# Designing a minibinder for a glutaredoxin surface

The binder covers a patch of Kushneria glutaredoxin where an exposed phenylalanine and a tyrosine lie among small polar residues, with several arginines around the rim.

Target sequence: MQDNMDQVVRTPQEQADVDQQCRNLALYEYESCPFCRRVLHEIERLSLNIELRNTREDPTAREELREGGGRTTVPCLRITQETGGAHWMYESADIAAWLRQQFG

Starting binder, 91 residues: GPIIKLEELSEEEKEKVIKEIAKIILGNRDLIREIYLEMGVDPNNPDDILNAQEKAHHRISDILGEKYEGFVPVIEAIILAIILEIIKEQQ

In silico complex, binder last:
């Protein structure tokens, strides 16, 4: 599905602006997860630079996910808010749709 | 229980653990069917199937706990096989 859509290309200034917005985002994932791959393909298509937190290789990332989001399942997108709190979005389809809405 | 590390197991030990996982997941086949039906899966839409697999995985993970998290690909494959069987039964 995602491979059939054109990659987003931006001017350097537009990309810098998007990169700044993405500093509030982190994706909890591991490479072999098919649900994570759906989100990662969308991140690539949208040309987003989002921090990746590998929950299989980094126990700190897994504990952060459990404590913050309430489950250790992946993918999960952490959206840090200006107030210092965070929204933890599970479900790969929801994450992909949110990214398309914000950056598509 | 402690997390089972796949890389430390012999092939015989892996087969034993996979059978344990399969028994647990198959014992929860009715739950997977309920998820499939509640989500209104279009069996010709791969995205719907993937969404159902993911939702079922979340519910099955709650049941399995952390012990089997090293076997996630196996868990996902078994859930998918069950969903595909449910699709065949409905058609």

All structures and outcomes here are computed rather than measured, so every verdict on binding is a prediction.

Binder helix 2 runs across the target's Phe35, Arg38, Glu91 and Ser92. The following loop meets target Arg62 and Arg66, and helix 3 lies against target Tyr30 and Phe35. Each mutant is made from the best design so far, called the parent, and is compared with it. Edits always refer to the binder.

## Helix 3 and its neighbours

What does p.Pro73Glu do? This helix 3 proline makes no lasting contact with the target.

Prediction: The mutant ranks higher and becomes the parent. Its Glu73 forms a hydrogen bond with target Ser32 and a salt bridge with target Arg56, and binder Val72 now rests against that arginine too. The gain probably comes from placing a carboxylate within reach of both a hydroxyl and a positive charge.

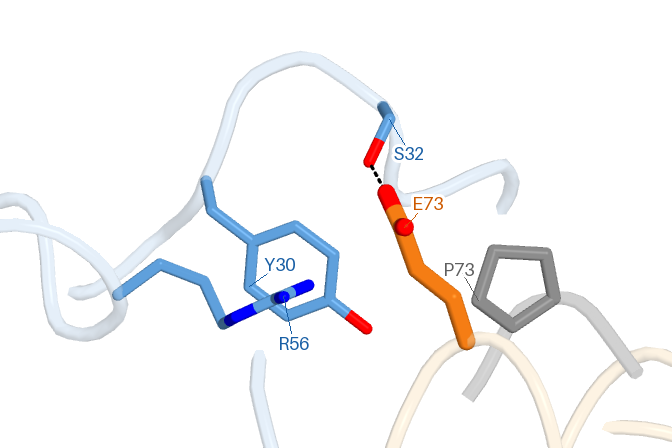
The p.Pro73Glu site is shown with the old side chain in gray, the new one in orange, and target Tyr30, Ser32 and Arg56 in blue. Throughout, dashed lines are the polar contacts of just the one model drawn; the text follows the consensus of the predictions, so the two can differ.

How does p.Val72Asn fare next door, where the valine lies against target Tyr30 and Arg56?

Prediction: It ranks lower. The asparagine only grazes target Tyr30, Thr72 and Thr73, and binder Glu76 loses its hydrogen bond to the tyrosine. An amide is costly to remove from water without a bonding partner, so valine likely suits this aromatic surface better.

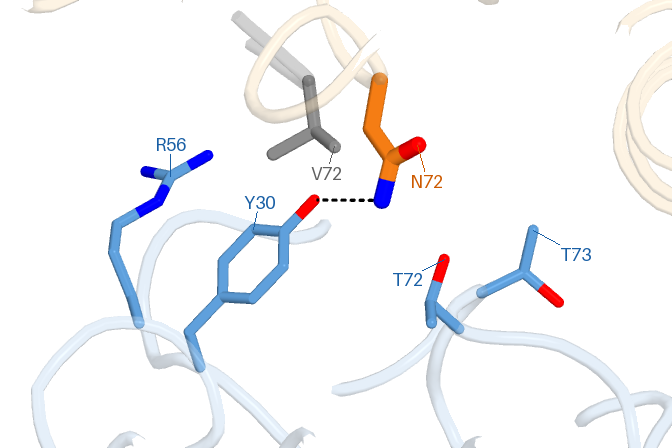
The edit p.Val72Asn appears with target Tyr30, Arg56, Thr72 and Thr73.

What if p.Asp48Ala and p.His57Arg in helix 2 join p.Val72Ile and p.Glu73Pro in helix 3? In the parent, Asp48 has no steady partner, His57 leans on target Phe35, Val72 meets target Tyr30 and Arg56, and Glu73 bonds to target Ser32 and Arg56.

Prediction: The combination ranks lower. The new arginine reaches target Phe35, Thr73 and the backbone of Val74, but the isoleucine only brushes target Tyr30, and the proline gives up both of the glutamate's bonds. Undoing the earlier gain is a plausible cause, though the edits cannot be separated.

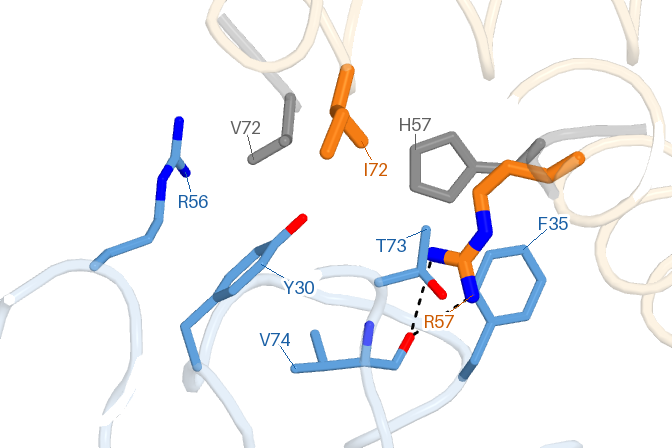
Target Tyr30, Phe35, Arg56, Thr73 and Val74 are drawn around p.His57Arg and p.Val72Ile.

## Around Phe35 and Ser92

What follows from p.Asp47Ser, p.Glu54Tyr, p.Glu69Gln and p.Glu73Ser together? On binder helix 2, Asp47 pairs with target Arg38, while Glu54 lies against target Phe35 and Glu91 and hydrogen-bonds to the side chain and backbone of Ser92. The loop's Glu69 pairs with target Arg62 and Arg66, and binder Glu73 engages target Ser32 and Arg56.

Prediction: This mutant ranks far lower, and the model cannot place it reliably. Removing so many acids that face an arginine-rich surface may be the cause.

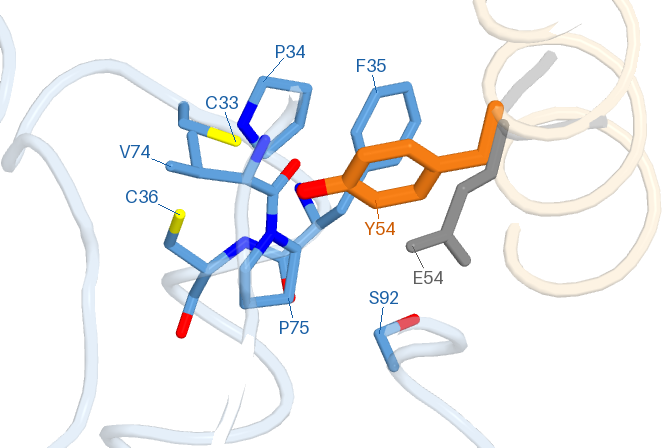
Laid onto the parent's pose, p.Glu54Tyr is shown near target Phe35, Val74, Pro75 and Ser92.

Where does p.Glu76Lys land? This helix 3 glutamate hydrogen-bonds to target Tyr30 and rests on Phe35.

Prediction: It ranks far lower. Lysine keeps both contacts, yet binder Val72 leaves target Tyr30, binder His57 leaves target Phe35, and binder Asp47 loses its backbone hydrogen bond to target Arg38. A positive charge may sit poorly on this basic patch and unsettle the wider fit.

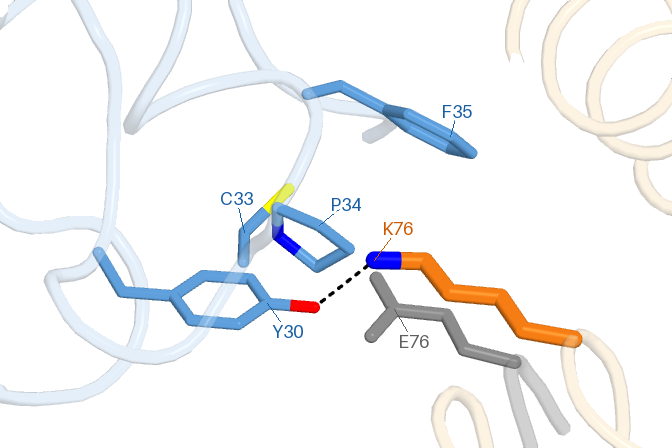
The edit p.Glu76Lys is drawn with target Tyr30, Cys33, Pro34 and Phe35.

And p.Gln53Met, at a helix 2 glutamine that lies against target Phe35?

Prediction: The mutant ranks lower. Methionine still touches the ring, but binder His57 no longer does, and binder Val72 parts from target Arg56. The more hydrophobic side chain seems to add nothing while disturbing other packing.

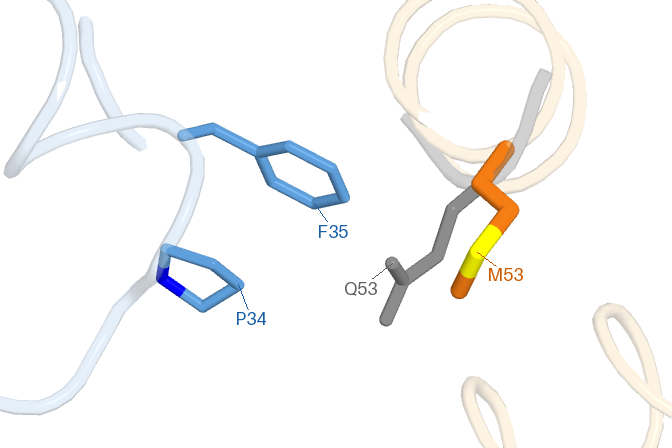
Target Pro34 and Phe35 are shown beside p.Gln53Met.

## The arginine rim

How do p.Ile3Glu, p.Asp62His, p.Val72Ile and p.Glu73Arg act together? Binder Ile3, near the N terminus, skims target Arg66, and Asp62 of helix 2 skims target Arg71. Binder Val72 and Glu73 between them cover target Tyr30, Ser32 and Arg56.

Prediction: The result ranks far lower. Binder Glu3 gains a salt bridge to target Arg62 as binder Glu69 loses its own. The histidine finds no partner, the isoleucine keeps only target Tyr30, and the arginine scarcely reaches target Ser32. Reversing the charge beside target Arg56 is a likely contributor.

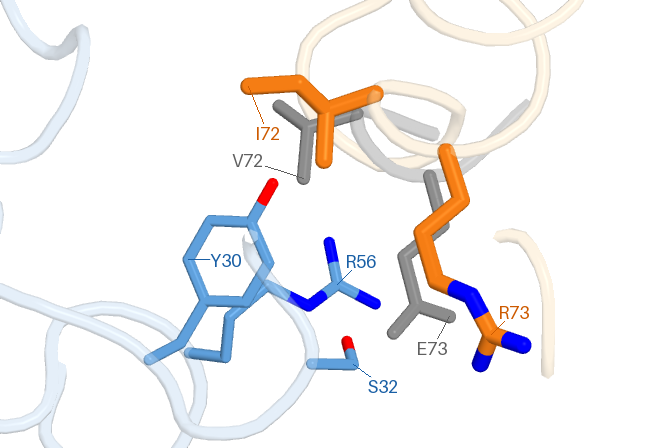
The edits p.Glu73Arg and p.Val72Ile appear with target Tyr30, Ser32 and Arg56.

What about p.Asp47Ser, p.His58Tyr, p.Glu66Leu and p.Glu69Pro? In helix 2, Asp47 pairs with target Arg38, and His58 touches target Thr73 and hydrogen-bonds to Glu91. Both loop glutamates pair with target Arg66, and binder Glu69 also reaches target Arg62.

Prediction: This set ranks far lower, with no dependable pose from which to read contacts. The acids behind several salt bridges are gone, which could explain it, although no single edit can be blamed.

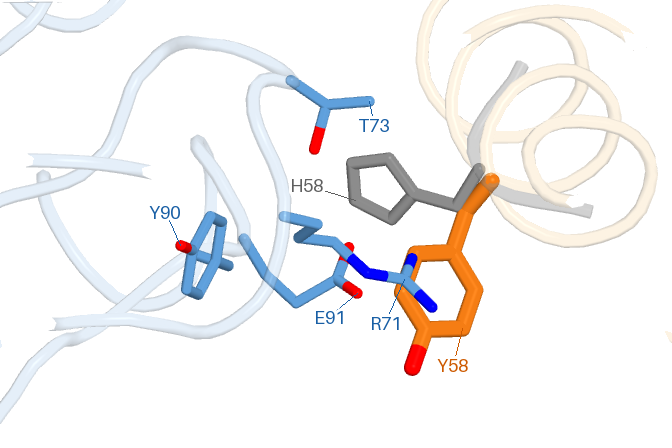
Overlaid on the parent's pose, p.His58Tyr is drawn with target Arg71, Thr73, Tyr90 and Glu91.

What happens with p.Glu54Asp, p.Asp62Glu, p.Glu69Met and p.Glu76Gln? The parent's Glu54 sits against target Phe35, Glu91 and Ser92, and its Asp62 grazes target Arg71. Its Glu69 bridges target Arg62 and Arg66, and its Glu76 meets target Tyr30 and Phe35.

Prediction: The mutant ranks far lower, and its placement is uncertain. Even edits that preserve charge alter reach, and an aspartate may fall short of target Ser92. Losing the loop glutamate could matter just as much.

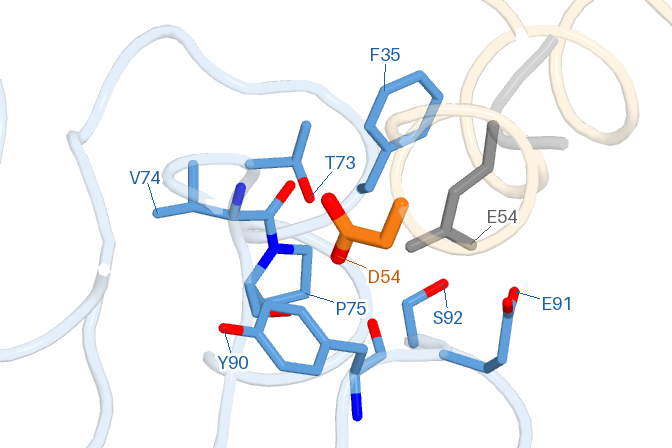
The edit p.Glu54Asp, laid onto the parent's pose, is shown with target Phe35, Thr73, Glu91 and Ser92.

## The helix faces over Phe35

What is the effect of p.His57Thr, at the helix 2 histidine that leans on target Phe35?

Prediction: It ranks lower. Threonine makes no steady target contact, and on helix 3, Val72 loses target Arg56 while Glu76 loses its hydrogen bond to target Tyr30. The short, branched side chain probably cannot span the gap to the phenylalanine.

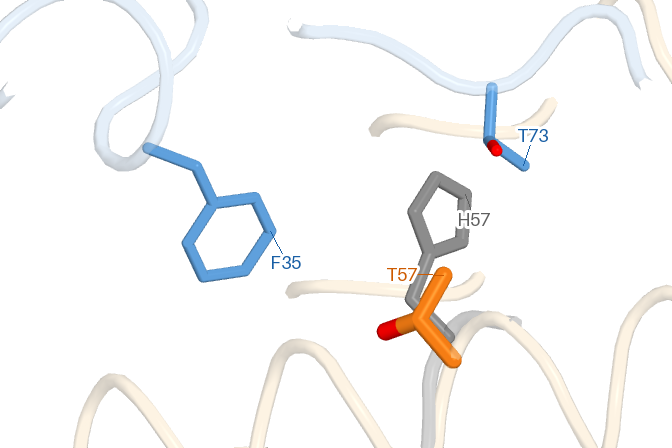
Target Phe35 and Thr73 are drawn beside p.His57Thr.

How does p.Gln53Lys compare with the parent, whose glutamine rests on target Phe35?

Prediction: The lysine mutant ranks far lower. It still touches the ring, but binder His57 slips off it, and helix 3 loses the same contacts as with p.His57Thr. Since methionine also falls short here, glutamine may simply fit better, and a positive charge near target Arg38 could add to the cost.

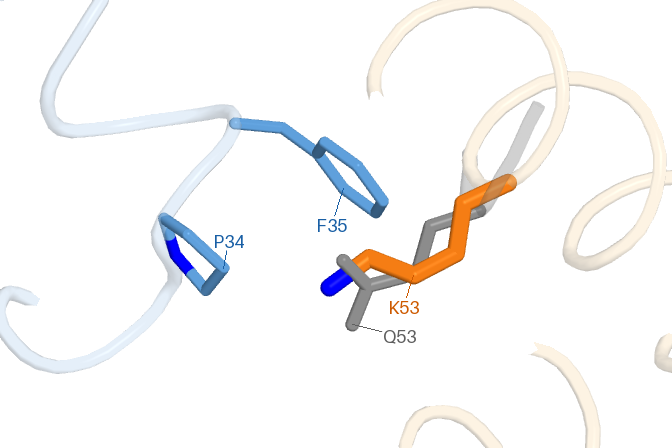
The edit p.Gln53Lys appears with target Pro34 and Phe35.

What comes of p.Leu50Gln, p.His58Lys, p.Asp62Tyr and p.Glu76Tyr? On helix 2, Leu50 covers target Pro34, Phe35 and Arg38, His58 meets target Thr73 and Glu91, and Asp62 brushes target Arg71. On helix 3, Glu76 contacts target Tyr30 and Phe35.

Prediction: Together they rank far lower. The glutamine hydrogen-bonds to target Arg38 but leaves Pro34, and the lysine pairs with target Glu91 but leaves Thr73. Binder Tyr62 has no steady partner, while binder Tyr76 adds packing against target Cys33 and Pro34. The new contacts do not explain the drop; losing the leucine or putting a lysine near target Arg71 might.

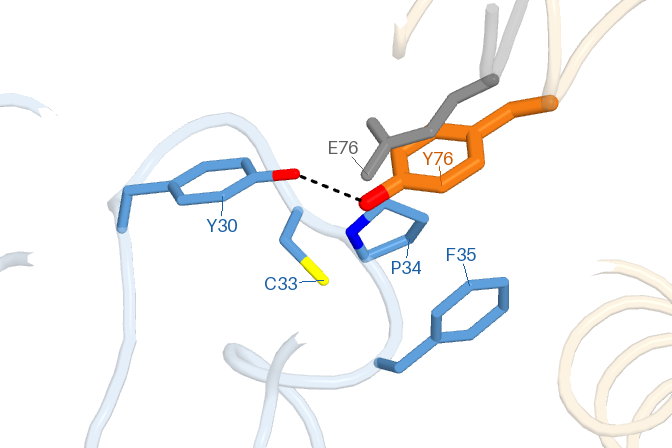
Target Tyr30, Cys33, Pro34 and Phe35 are shown around p.Glu76Tyr.

## From Ser32 and Arg56 across to helix 2

What does p.Glu73Gln do at the helix 3 glutamate that bonds to target Ser32 and Arg56?

Prediction: The mutant ranks lower. Glutamine makes only glancing contact with the serine and no salt bridge, and binder Val72 loses the arginine too. Because the two side chains are nearly the same size, the charge itself appears to matter.

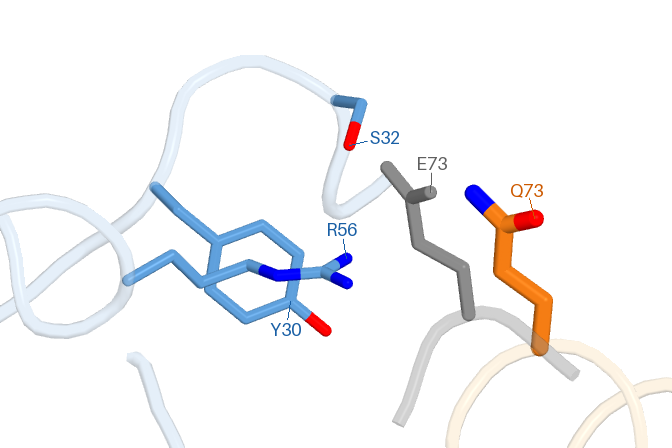
The edit p.Glu73Gln is drawn with target Tyr30, Ser32 and Arg56.

Where do p.His57Ser, p.His58Gln, p.Glu66Leu and p.Glu73Leu take the design? The parent's His57 touches target Phe35, and its His58 meets target Thr73 and Glu91. Its Glu66 pairs with target Arg66, and its Glu73 bonds to target Ser32 and Arg56.

Prediction: It ranks far lower, and no trustworthy arrangement of the complex emerges. Single edits at binder positions 57 and 73 each carry a cost, so similar losses may be accumulating here.

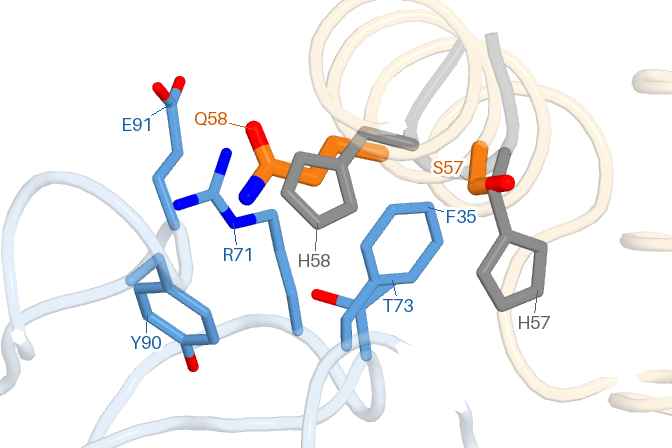
On the parent's pose, p.His58Gln and p.His57Ser appear with target Phe35, Arg71, Thr73, Tyr90 and Glu91.

How does helix 2 respond to p.Asp47Phe, p.Leu50Val, p.Gln53Phe and p.Ser61Asn? The aspartate pairs with target Arg38, and the leucine covers target Pro34, Phe35 and Arg38. The glutamine lies on target Phe35, and the serine just reaches target Thr73.

Prediction: This mutant ranks far lower and cannot be positioned with confidence. Removing a salt bridge while reshaping the surface over target Phe35 plausibly spoils the fit.

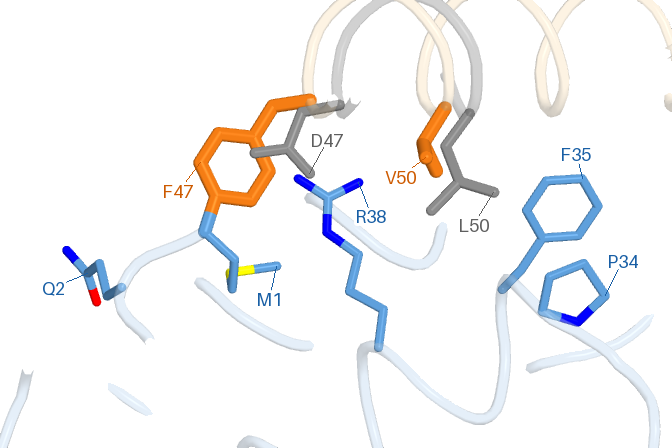
The edits p.Leu50Val and p.Asp47Phe are laid onto the parent's pose near target Pro34, Phe35 and Arg38.

What results from p.His57Phe, p.His58Asp, p.Gly70Asp and p.Glu76Tyr? In helix 2, His57 leans on target Phe35, and His58 meets target Thr73 and Glu91. The loop's Gly70 grazes target Arg56, and Glu76 of helix 3 contacts target Tyr30 and Phe35.

Prediction: The mutant ranks far higher, and all its edits are kept. Binder Phe57 lies against target Phe35 and Thr73. Binder Tyr76 retains the hydrogen bond to target Tyr30 and spreads over that ring and target Cys33, Pro34 and Phe35. Binder Asp58 forms a salt bridge with target Arg71, despite the like charge of target Glu91 nearby, and binder Asp70 holds target Arg56 through a salt bridge and a backbone hydrogen bond.

Broader aromatic packing and added charge pairing probably work together, but no edit is tested alone. The same p.Glu76Tyr appears earlier in a mutant that ranks far lower, so the accompanying edits matter.

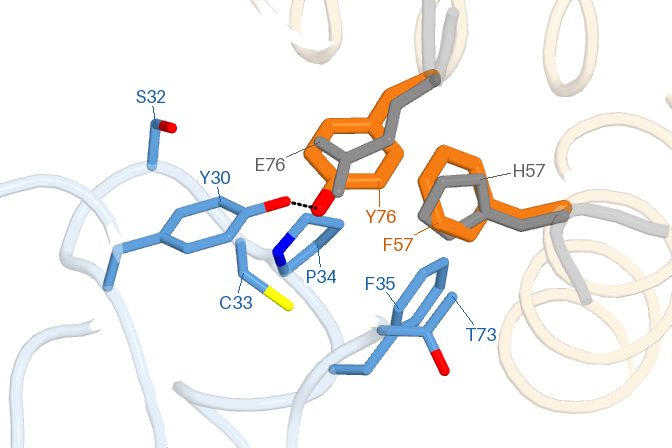
The edits p.Glu76Tyr and p.His57Phe are shown with target Tyr30, Ser32, Cys33, Pro34, Phe35 and Thr73.

## The whole interface

The best design carries p.Pro73Glu together with p.His57Phe, p.His58Asp, p.Gly70Asp and p.Glu76Tyr. It ranks far higher than the start, and its interface is predicted with confidence.

Final binder: GPIIKLEELSEEEKEKVIKEIAKIILGNRDLIREIYLEMGVDPNNPDDILNAQEKAFDRISDILGEKYEDFVEVIYAIILAIILEIIKEQQ

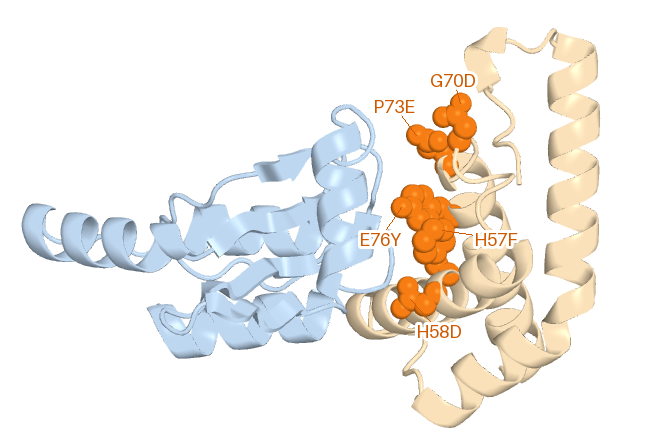
The final complex is shown with the target in pale blue, the binder in pale orange, and side chains that differ from the start as orange spheres.

At the centre, the predictions favor close packing over target Phe35 and Tyr30. The binder supplies it with aromatic Phe57 and Tyr76, aliphatic Leu50 and Val72, and neutral Gln53, while its Glu54 hydrogen-bonds to target Ser92.

Around the rim, they favor acids facing the target's arginines: binder Asp47 for Arg38, Asp58 for Arg71, Glu66 and Glu69 for the Arg62 and Arg66 pair, and Asp70 and Glu73 for Arg56. Binder Asn51 adds a hydrogen bond to target Arg38. Among these acids, only Glu73 is supported by single edits; the case for the others rests on modelled contacts and combined edits.

The predictions disfavor lysine at binder position 53 or 76, methionine at 53, a short side chain at 57, a polar amide at 72, loss of the negative charge at 73, and removing several rim acids at once.